Editing an antibody Fv against a bacterial RNase H type-1 domain-containing protein

This site on a bacterial RNase H type-1 domain-containing protein poses a problem of mixed chemistry. It spreads over helices, strands and loops, where nonpolar side chains lie among acids, bases and exposed backbone groups. A binder has to cover the greasy patches without leaving the polar groups beside them short of partners.

The target sequence: MRLPAELERRLTELFPRVRERERFIADTLRAALEGKPAPEEDQPTAIGGTLHLFTDGGSRGNPGQAAIACILEDPIEGKVLAEHAETIGVETNNVAEYKALIAGLGLAKKFQPNRLICHLDSELIVRQLNGEYRVKMPALKVFVDEVQSLAAELPDVVFLHIPREDNYRADSLVNRALDEEAKARKGTMPPRRPTPRPEPPQRKWEWE

The starting Fv: VH: QVQLQQSGADLVRPGASVKLSCTASGFILKMQYMHWVKQRPEQGLEWIGRINALNGNIKYAPKFQDKATLTADTSSNTAYLQLSSLTSEDTAVYYCGRLGSLGSWGQGTTLTVSS VL: DIVMTQSQKLMSTSVGDRVSITCKASQIVANLVAWYQQKPGQSPKPLIYLAKYRATGVPDRFTGSGSGTDFTLTINNVQSDDLADYFCLQTFNVPDTFGAGTKLELK

Numbering runs sequentially along each chain and follows no antibody scheme. Binder residues are marked heavy or light, and all others belong to the target. Every structure and binding effect here is a computed estimate that only experiment could confirm.

At the outset, the heavy chain lies over the target's N130 to E132 and Q148 to V157. The light chain meets T50, H52, P75, I76, R115 and the stretch from L160 to D166. Each round edits the parent, the highest-ranking design up to that point, and is compared with it.

Round 1. The edit is G to E at heavy position 26, in CDR-H1, where the glycine only grazes G131 and E132. Predicted affinity is essentially unchanged, and the parent stays. The glutamate just brushes G131. Elsewhere, heavy F27 loses E132, heavy Q32 loses its hydrogen bond to the N130 backbone, and heavy Y33 trades the D156 side chain for nearby backbone. Position 26 seems too peripheral for the new acid to matter much.

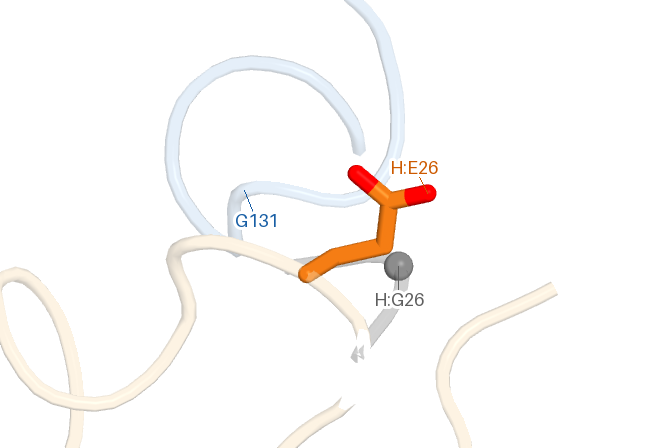
Heavy G to E at position 26 beside target G131, with the old binder laid onto the new pose; the old side chain is gray, the new one orange and the target blue. Here and below, any dashes link polar atoms that lie close in one sampled model; the text goes by what most predictions agree on, which may be fewer bonds.

Round 2. Two edits fall in light CDR-L2: L to F at position 50 and Y to L at position 53. The leucine rests against L160, while the tyrosine covers I162 and P163 and hydrogen-bonds to D166. The result is a large predicted loss, and the pair is dropped. The variant cannot be placed reliably on the target, so its contacts are unknown. Leucine has no hydroxyl for D166 and phenylalanine may crowd L160, but the two effects cannot be separated.

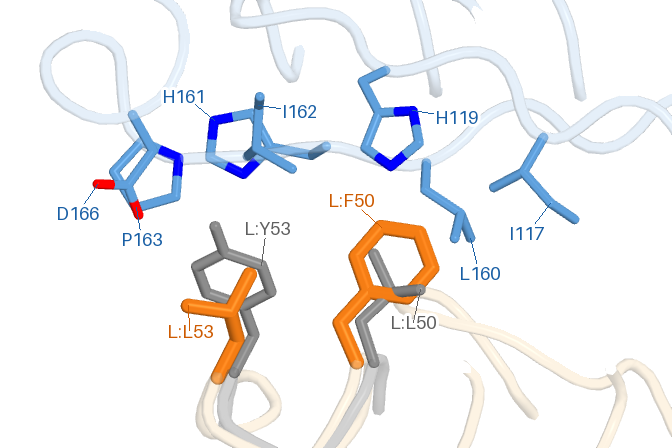
Light L to F at position 50 and Y to L at position 53, laid onto the parent's pose, near target L160, I162, P163 and D166.

Round 3. The light chain takes Y to F at framework position 49 and K to T at position 52 in CDR-L2. The tyrosine touches L160 and hydrogen-bonds to the H161 backbone, and the lysine sits at the fringe of D166. This variant ranks far lower and is set aside. Phenylalanine keeps the L160 contact but cannot make the hydrogen bond, and threonine has no lasting contact. The missing hydroxyl, the missing positive charge near D166, or both could be responsible.

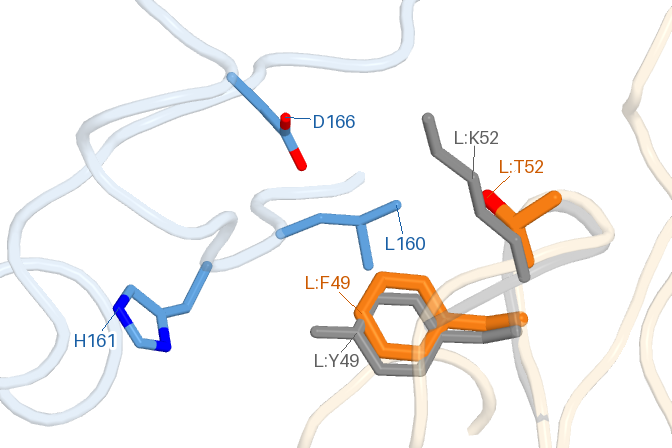
Light Y to F at position 49 and K to T at position 52, with target L160, H161 and D166.

Round 4. The edits are Q to I at heavy position 32, in CDR-H1, and L to D at light position 50. The glutamine hydrogen-bonds to both the side chain and backbone of N130, and the leucine lies on L160. Predicted affinity falls sharply, so neither is kept. Isoleucine still touches N130 but offers no hydrogen bonds, and aspartate hardly reaches L160. Light N31 and L32 also let go of H52. Each edit plausibly mismatches its partner, putting grease against an amide or charge against a leucine.

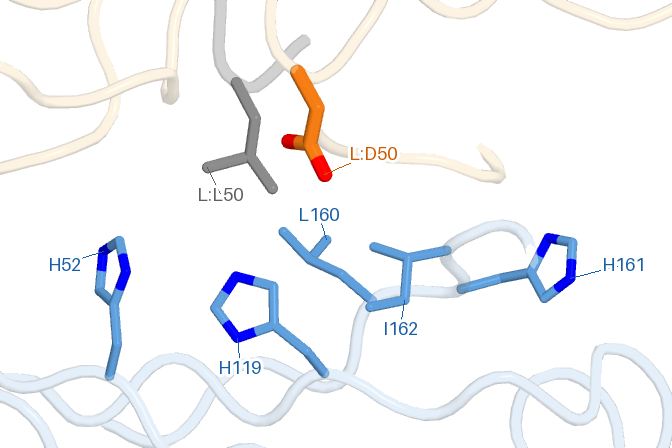
Light L to D at position 50, with target H52, H119, L160, H161 and I162.

Round 5. Heavy position 31 in CDR-H1 goes from M to Q. The methionine nestles against L129, G131 and Q148. The edit is predicted to be neutral and is not adopted. Glutamine retains G131 and Q148 and hydrogen-bonds to the backbone of Q128 and L129, while heavy Y33 loses some contact with D156 and V157. This spot apparently accepts a long, flexible side chain of either polarity.

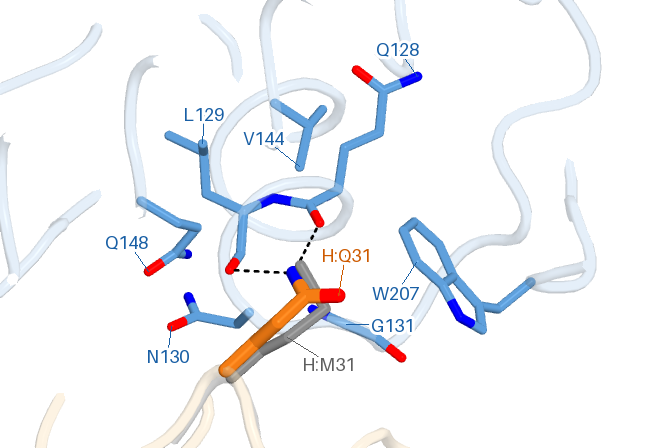
Heavy M to Q at position 31, among target Q128, L129, G131 and Q148.

Round 6. L to P at heavy position 102, in CDR-H3, comes with Y to L at light position 49. The leucine contacts V126, R127 and N130, and the tyrosine holds L160 and the H161 backbone. The pair is predicted to be strongly deleterious and is discarded. No dependable binding geometry emerges. Proline could distort the loop, and light 49 again loses its hydroxyl, this time with the ring as well. Either could be the cause.

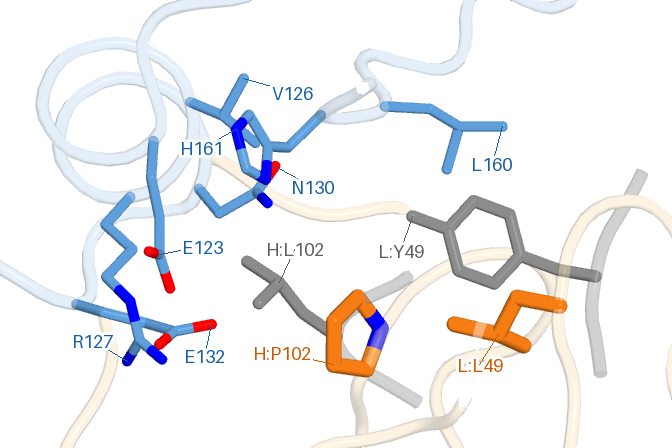
Heavy L to P at position 102 and light Y to L at position 49, with target V126, R127, N130, L160 and H161.

Round 7. The light chain receives A to G at position 30, in CDR-L1, and T to D at position 91, in CDR-L3. The alanine touches P75, and the threonine's backbone hydrogen-bonds to R115. Together the edits are expected to hurt, and the parent stands. Aspartate keeps the backbone bond and adds a salt bridge to R115, but glycine leaves P75, and the hydrogen bonds from light N31 to H52 and heavy N55 to A152 disappear. Since light D96 already pairs with R115, another acid may add too little to offset these losses.

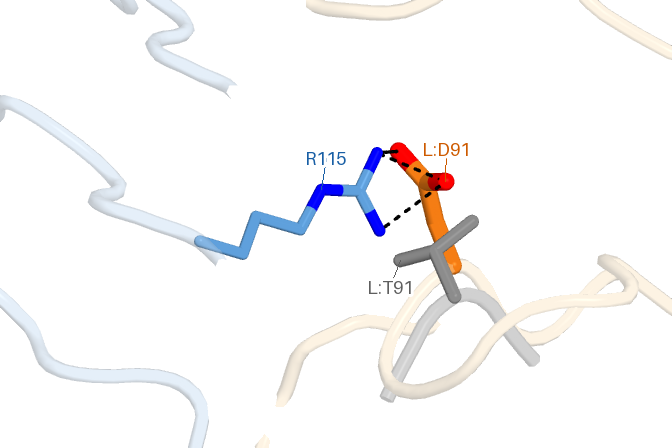
Light T to D at position 91, next to target R115.

Round 8. The edit is F to L at light position 92, in CDR-L3. The phenylalanine lies against T50 and I76, and its backbone hydrogen-bonds to T50. Predicted affinity rises, and the variant becomes the parent. Leucine preserves the backbone bond and the I76 contact while giving up the packing against T50. Heavy N57 now reaches P155, and heavy Y33 loses its hydrogen bond to D156. The smaller side chain may let the Fv settle more comfortably, though the contacts give no clear explanation.

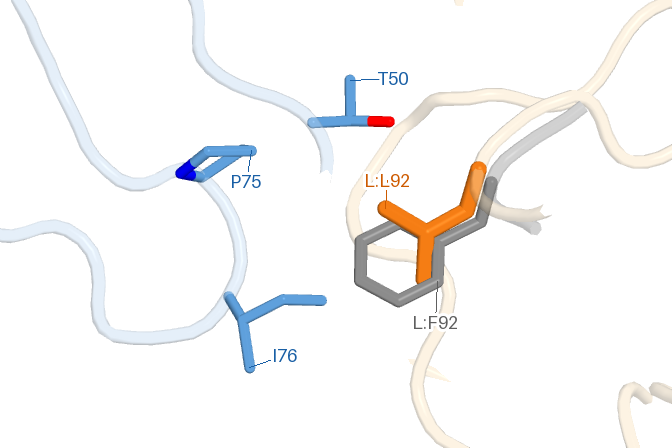
Light F to L at position 92, with target T50, P75 and I76.

Round 9. G to H at heavy position 100, in CDR-H3, is paired with D to A at light position 96, in CDR-L3. The glycine skims L160, and the aspartate forms a salt bridge with R115. The variant ranks lower and goes no further. Histidine hydrogen-bonds to R115 and contacts V158 and L160, while alanine makes no steady contact. Light Y49 comes off L160, and heavy R50 and N57 come off P155. The lost charge pair may be the cost, or the histidine may displace its neighbors.

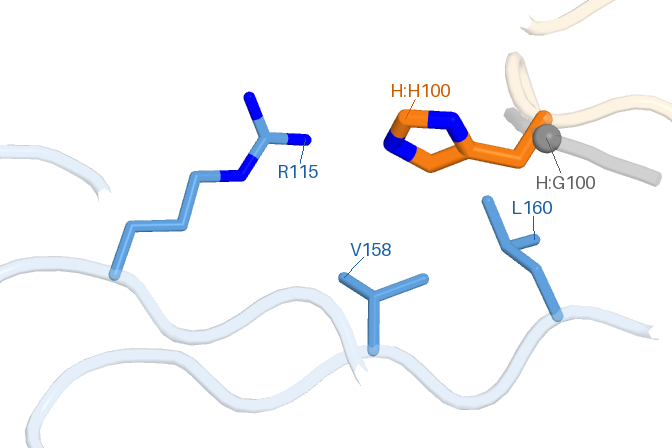
Heavy G to H at position 100, with target R115, V158 and L160.

Round 10. The heavy chain takes Y to D at position 33, in CDR-H1, and L to T at position 102. The tyrosine lies over D156 and V157 and hydrogen-bonds to the V157 backbone, and the leucine touches R127 and N130. The prediction shows neither gain nor loss, leaving the parent in place. Aspartate sits near the like-charged D156, and threonine makes no persistent contact. Heavy Q32 also loses a hydrogen bond to N130, and heavy R98 its salt bridge to E132. The contacts do not explain this tolerance, but it suggests that neither original side chain is essential.

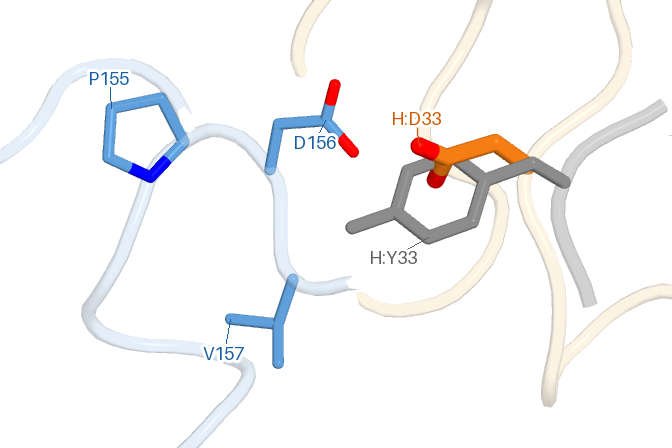
Heavy Y to D at position 33, with target P155, D156 and V157.

Round 11. The edits are S to D at heavy position 101, in CDR-H3, and L to E at light position 32, in CDR-L1. The serine loosely borders V126 and F159 to H161, and the leucine touches T50 and I117. Predicted affinity holds level, and neither edit is carried forward. Aspartate hydrogen-bonds to the H161 backbone. Glutamate hydrogen-bonds to H52 and forms a salt bridge with R115, while light D96 loses its own. The arginine seems merely to exchange one partner for another.

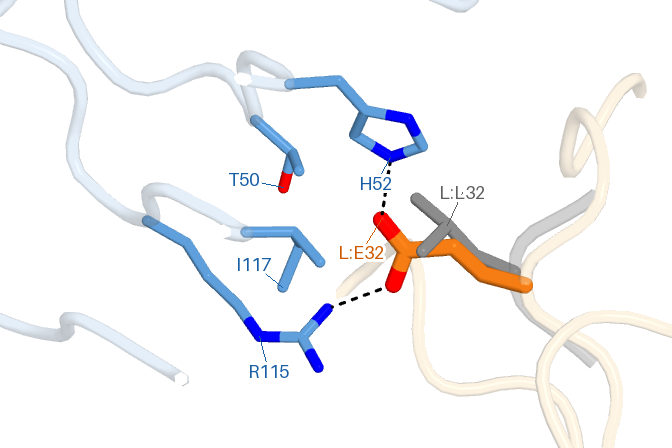
Light L to E at position 32, with target T50, H52, R115 and I117.

Round 12. Light position 32 goes from L to V, shortening the side chain that touches T50 and I117. The variant ranks alongside the parent, which is retained. Valine keeps only I117, and light T56 gains a hydrogen bond to R127. As in round 8, side-chain packing against T50 looks dispensable.

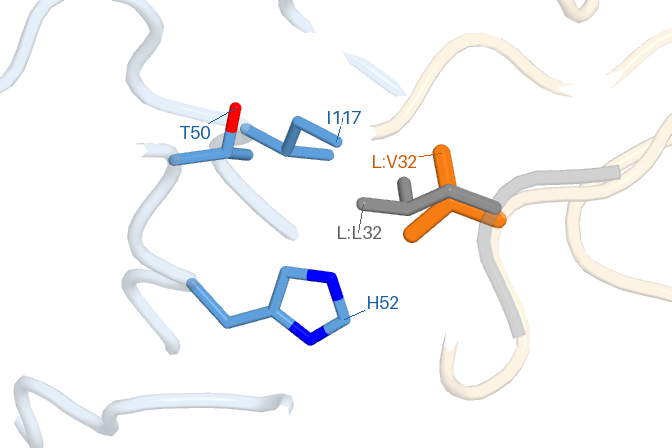
Light L to V at position 32, with target T50, H52 and I117.

Round 13. L to E at light position 32 returns, now with N to S at light position 93, in CDR-L3. The leucine contacts T50 and I117, while the asparagine has no regular partner on the target. The combination is predicted to be neutral and is not kept. Glutamate again engages H52 and takes over R115 from light D96, and serine stays clear of the target. The repeat supports the reading that this exchange of salt bridges is roughly even.

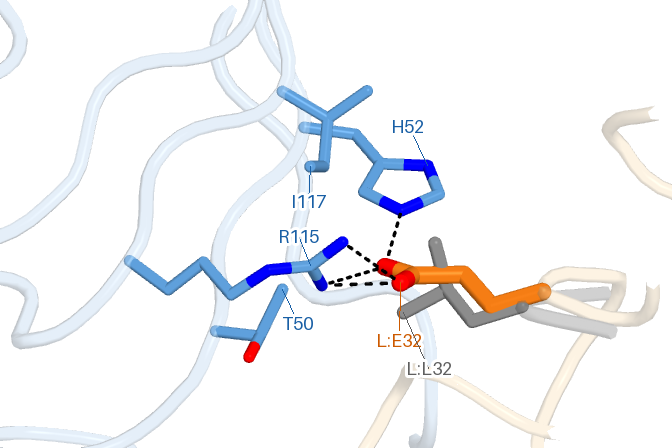
Light L to E at position 32, shown with target T50, H52, R115 and I117.

Round 14. The heavy chain receives Y to N at position 33 and L to E at position 102. In the parent, the tyrosine covers D156 and V157, and the leucine meets R127 and N130. The outcome is a predicted gain, and both edits pass into the new parent. Asparagine hydrogen-bonds to D156, glutamate lies near the like-charged E123, and light T56 hydrogen-bonds to R127. A neutral donor plausibly suits D156 better than the aspartate of round 10 does. However, neither edit is tested alone, and the contacts show no obvious benefit from the glutamate.

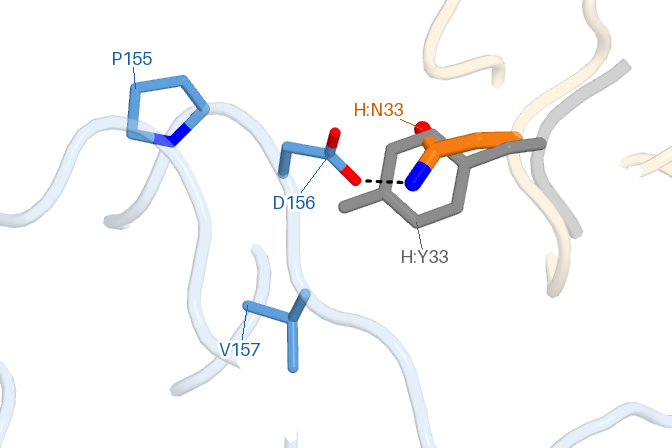
Heavy Y to N at position 33, with target P155, D156 and V157.

Round 15. Two edits fall in heavy CDR-H2: R to W at position 50 and N to Y at position 55. The arginine forms a salt bridge with D156, and the asparagine hydrogen-bonds to the backbone of A152 and L154. Predicted affinity hardly moves, so the parent remains. Tryptophan lies against P155 and D156, and tyrosine against A152. Heavy F27 and K30 gain contacts, while heavy Q32 loosens from N130. Aromatic packing may roughly repay the lost polar bonds.

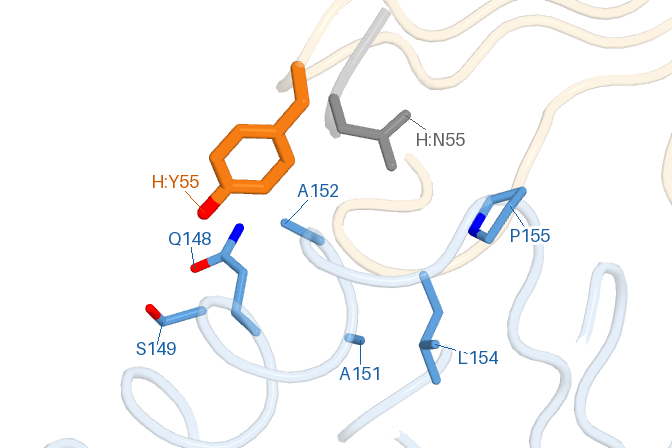
Heavy N to Y at position 55, with target Q148, A151, A152, L154 and P155.

The best design overall comes from round 14 and carries light F to L at position 92, heavy Y to N at position 33 and heavy L to E at position 102. It ranks far higher than the start, and its interface is predicted with confidence.

The final Fv: VH: QVQLQQSGADLVRPGASVKLSCTASGFILKMQNMHWVKQRPEQGLEWIGRINALNGNIKYAPKFQDKATLTADTSSNTAYLQLSSLTSEDTAVYYCGRLGSEGSWGQGTTLTVSS VL: DIVMTQSQKLMSTSVGDRVSITCKASQIVANLVAWYQQKPGQSPKPLIYLAKYRATGVPDRFTGSGSGTDFTLTINNVQSDDLADYFCLQTLNVPDTFGAGTKLELK

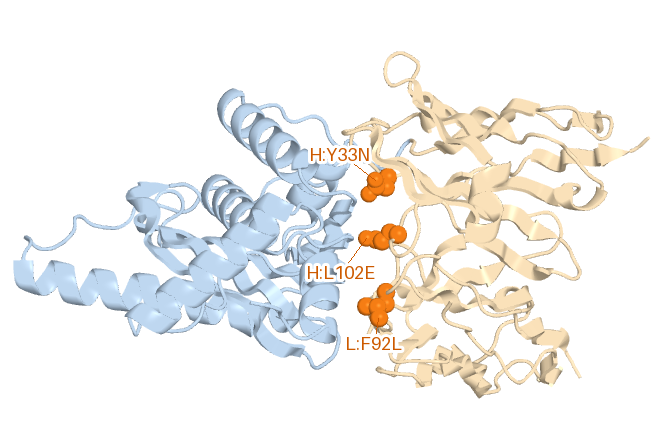
The final complex, with the target pale blue, the binder pale orange and the side chains that differ from the start as orange spheres.

The predictions favor keeping the light-chain surface that faces L160 to D166: tyrosine at 49 for the H161 backbone, leucine at 50 for L160, lysine at 52 near D166, and tyrosine at 53 for I162, P163 and D166. Every large predicted loss involves this stretch, though always through paired edits. They also favor leucine over phenylalanine at light 92 beside I76, and an acid within reach of R115, at light 96 or 32.

On the heavy chain, the favored design has glutamine at 32 for N130, arginine at 98 for E132, and asparagine at 33 together with glutamate at 102. Heavy 26, 31, 50 and 55 and light 32 and 93 tolerate the changes tried. The predictions argue against stripping hydrogen-bonding groups from light 49, light 53 or heavy 32, placing charge against L160, putting proline at heavy 102, or leaving R115 without an acid. An added salt bridge or hydrogen bond does not by itself bring a predicted gain, perhaps because it often comes at the expense of another contact.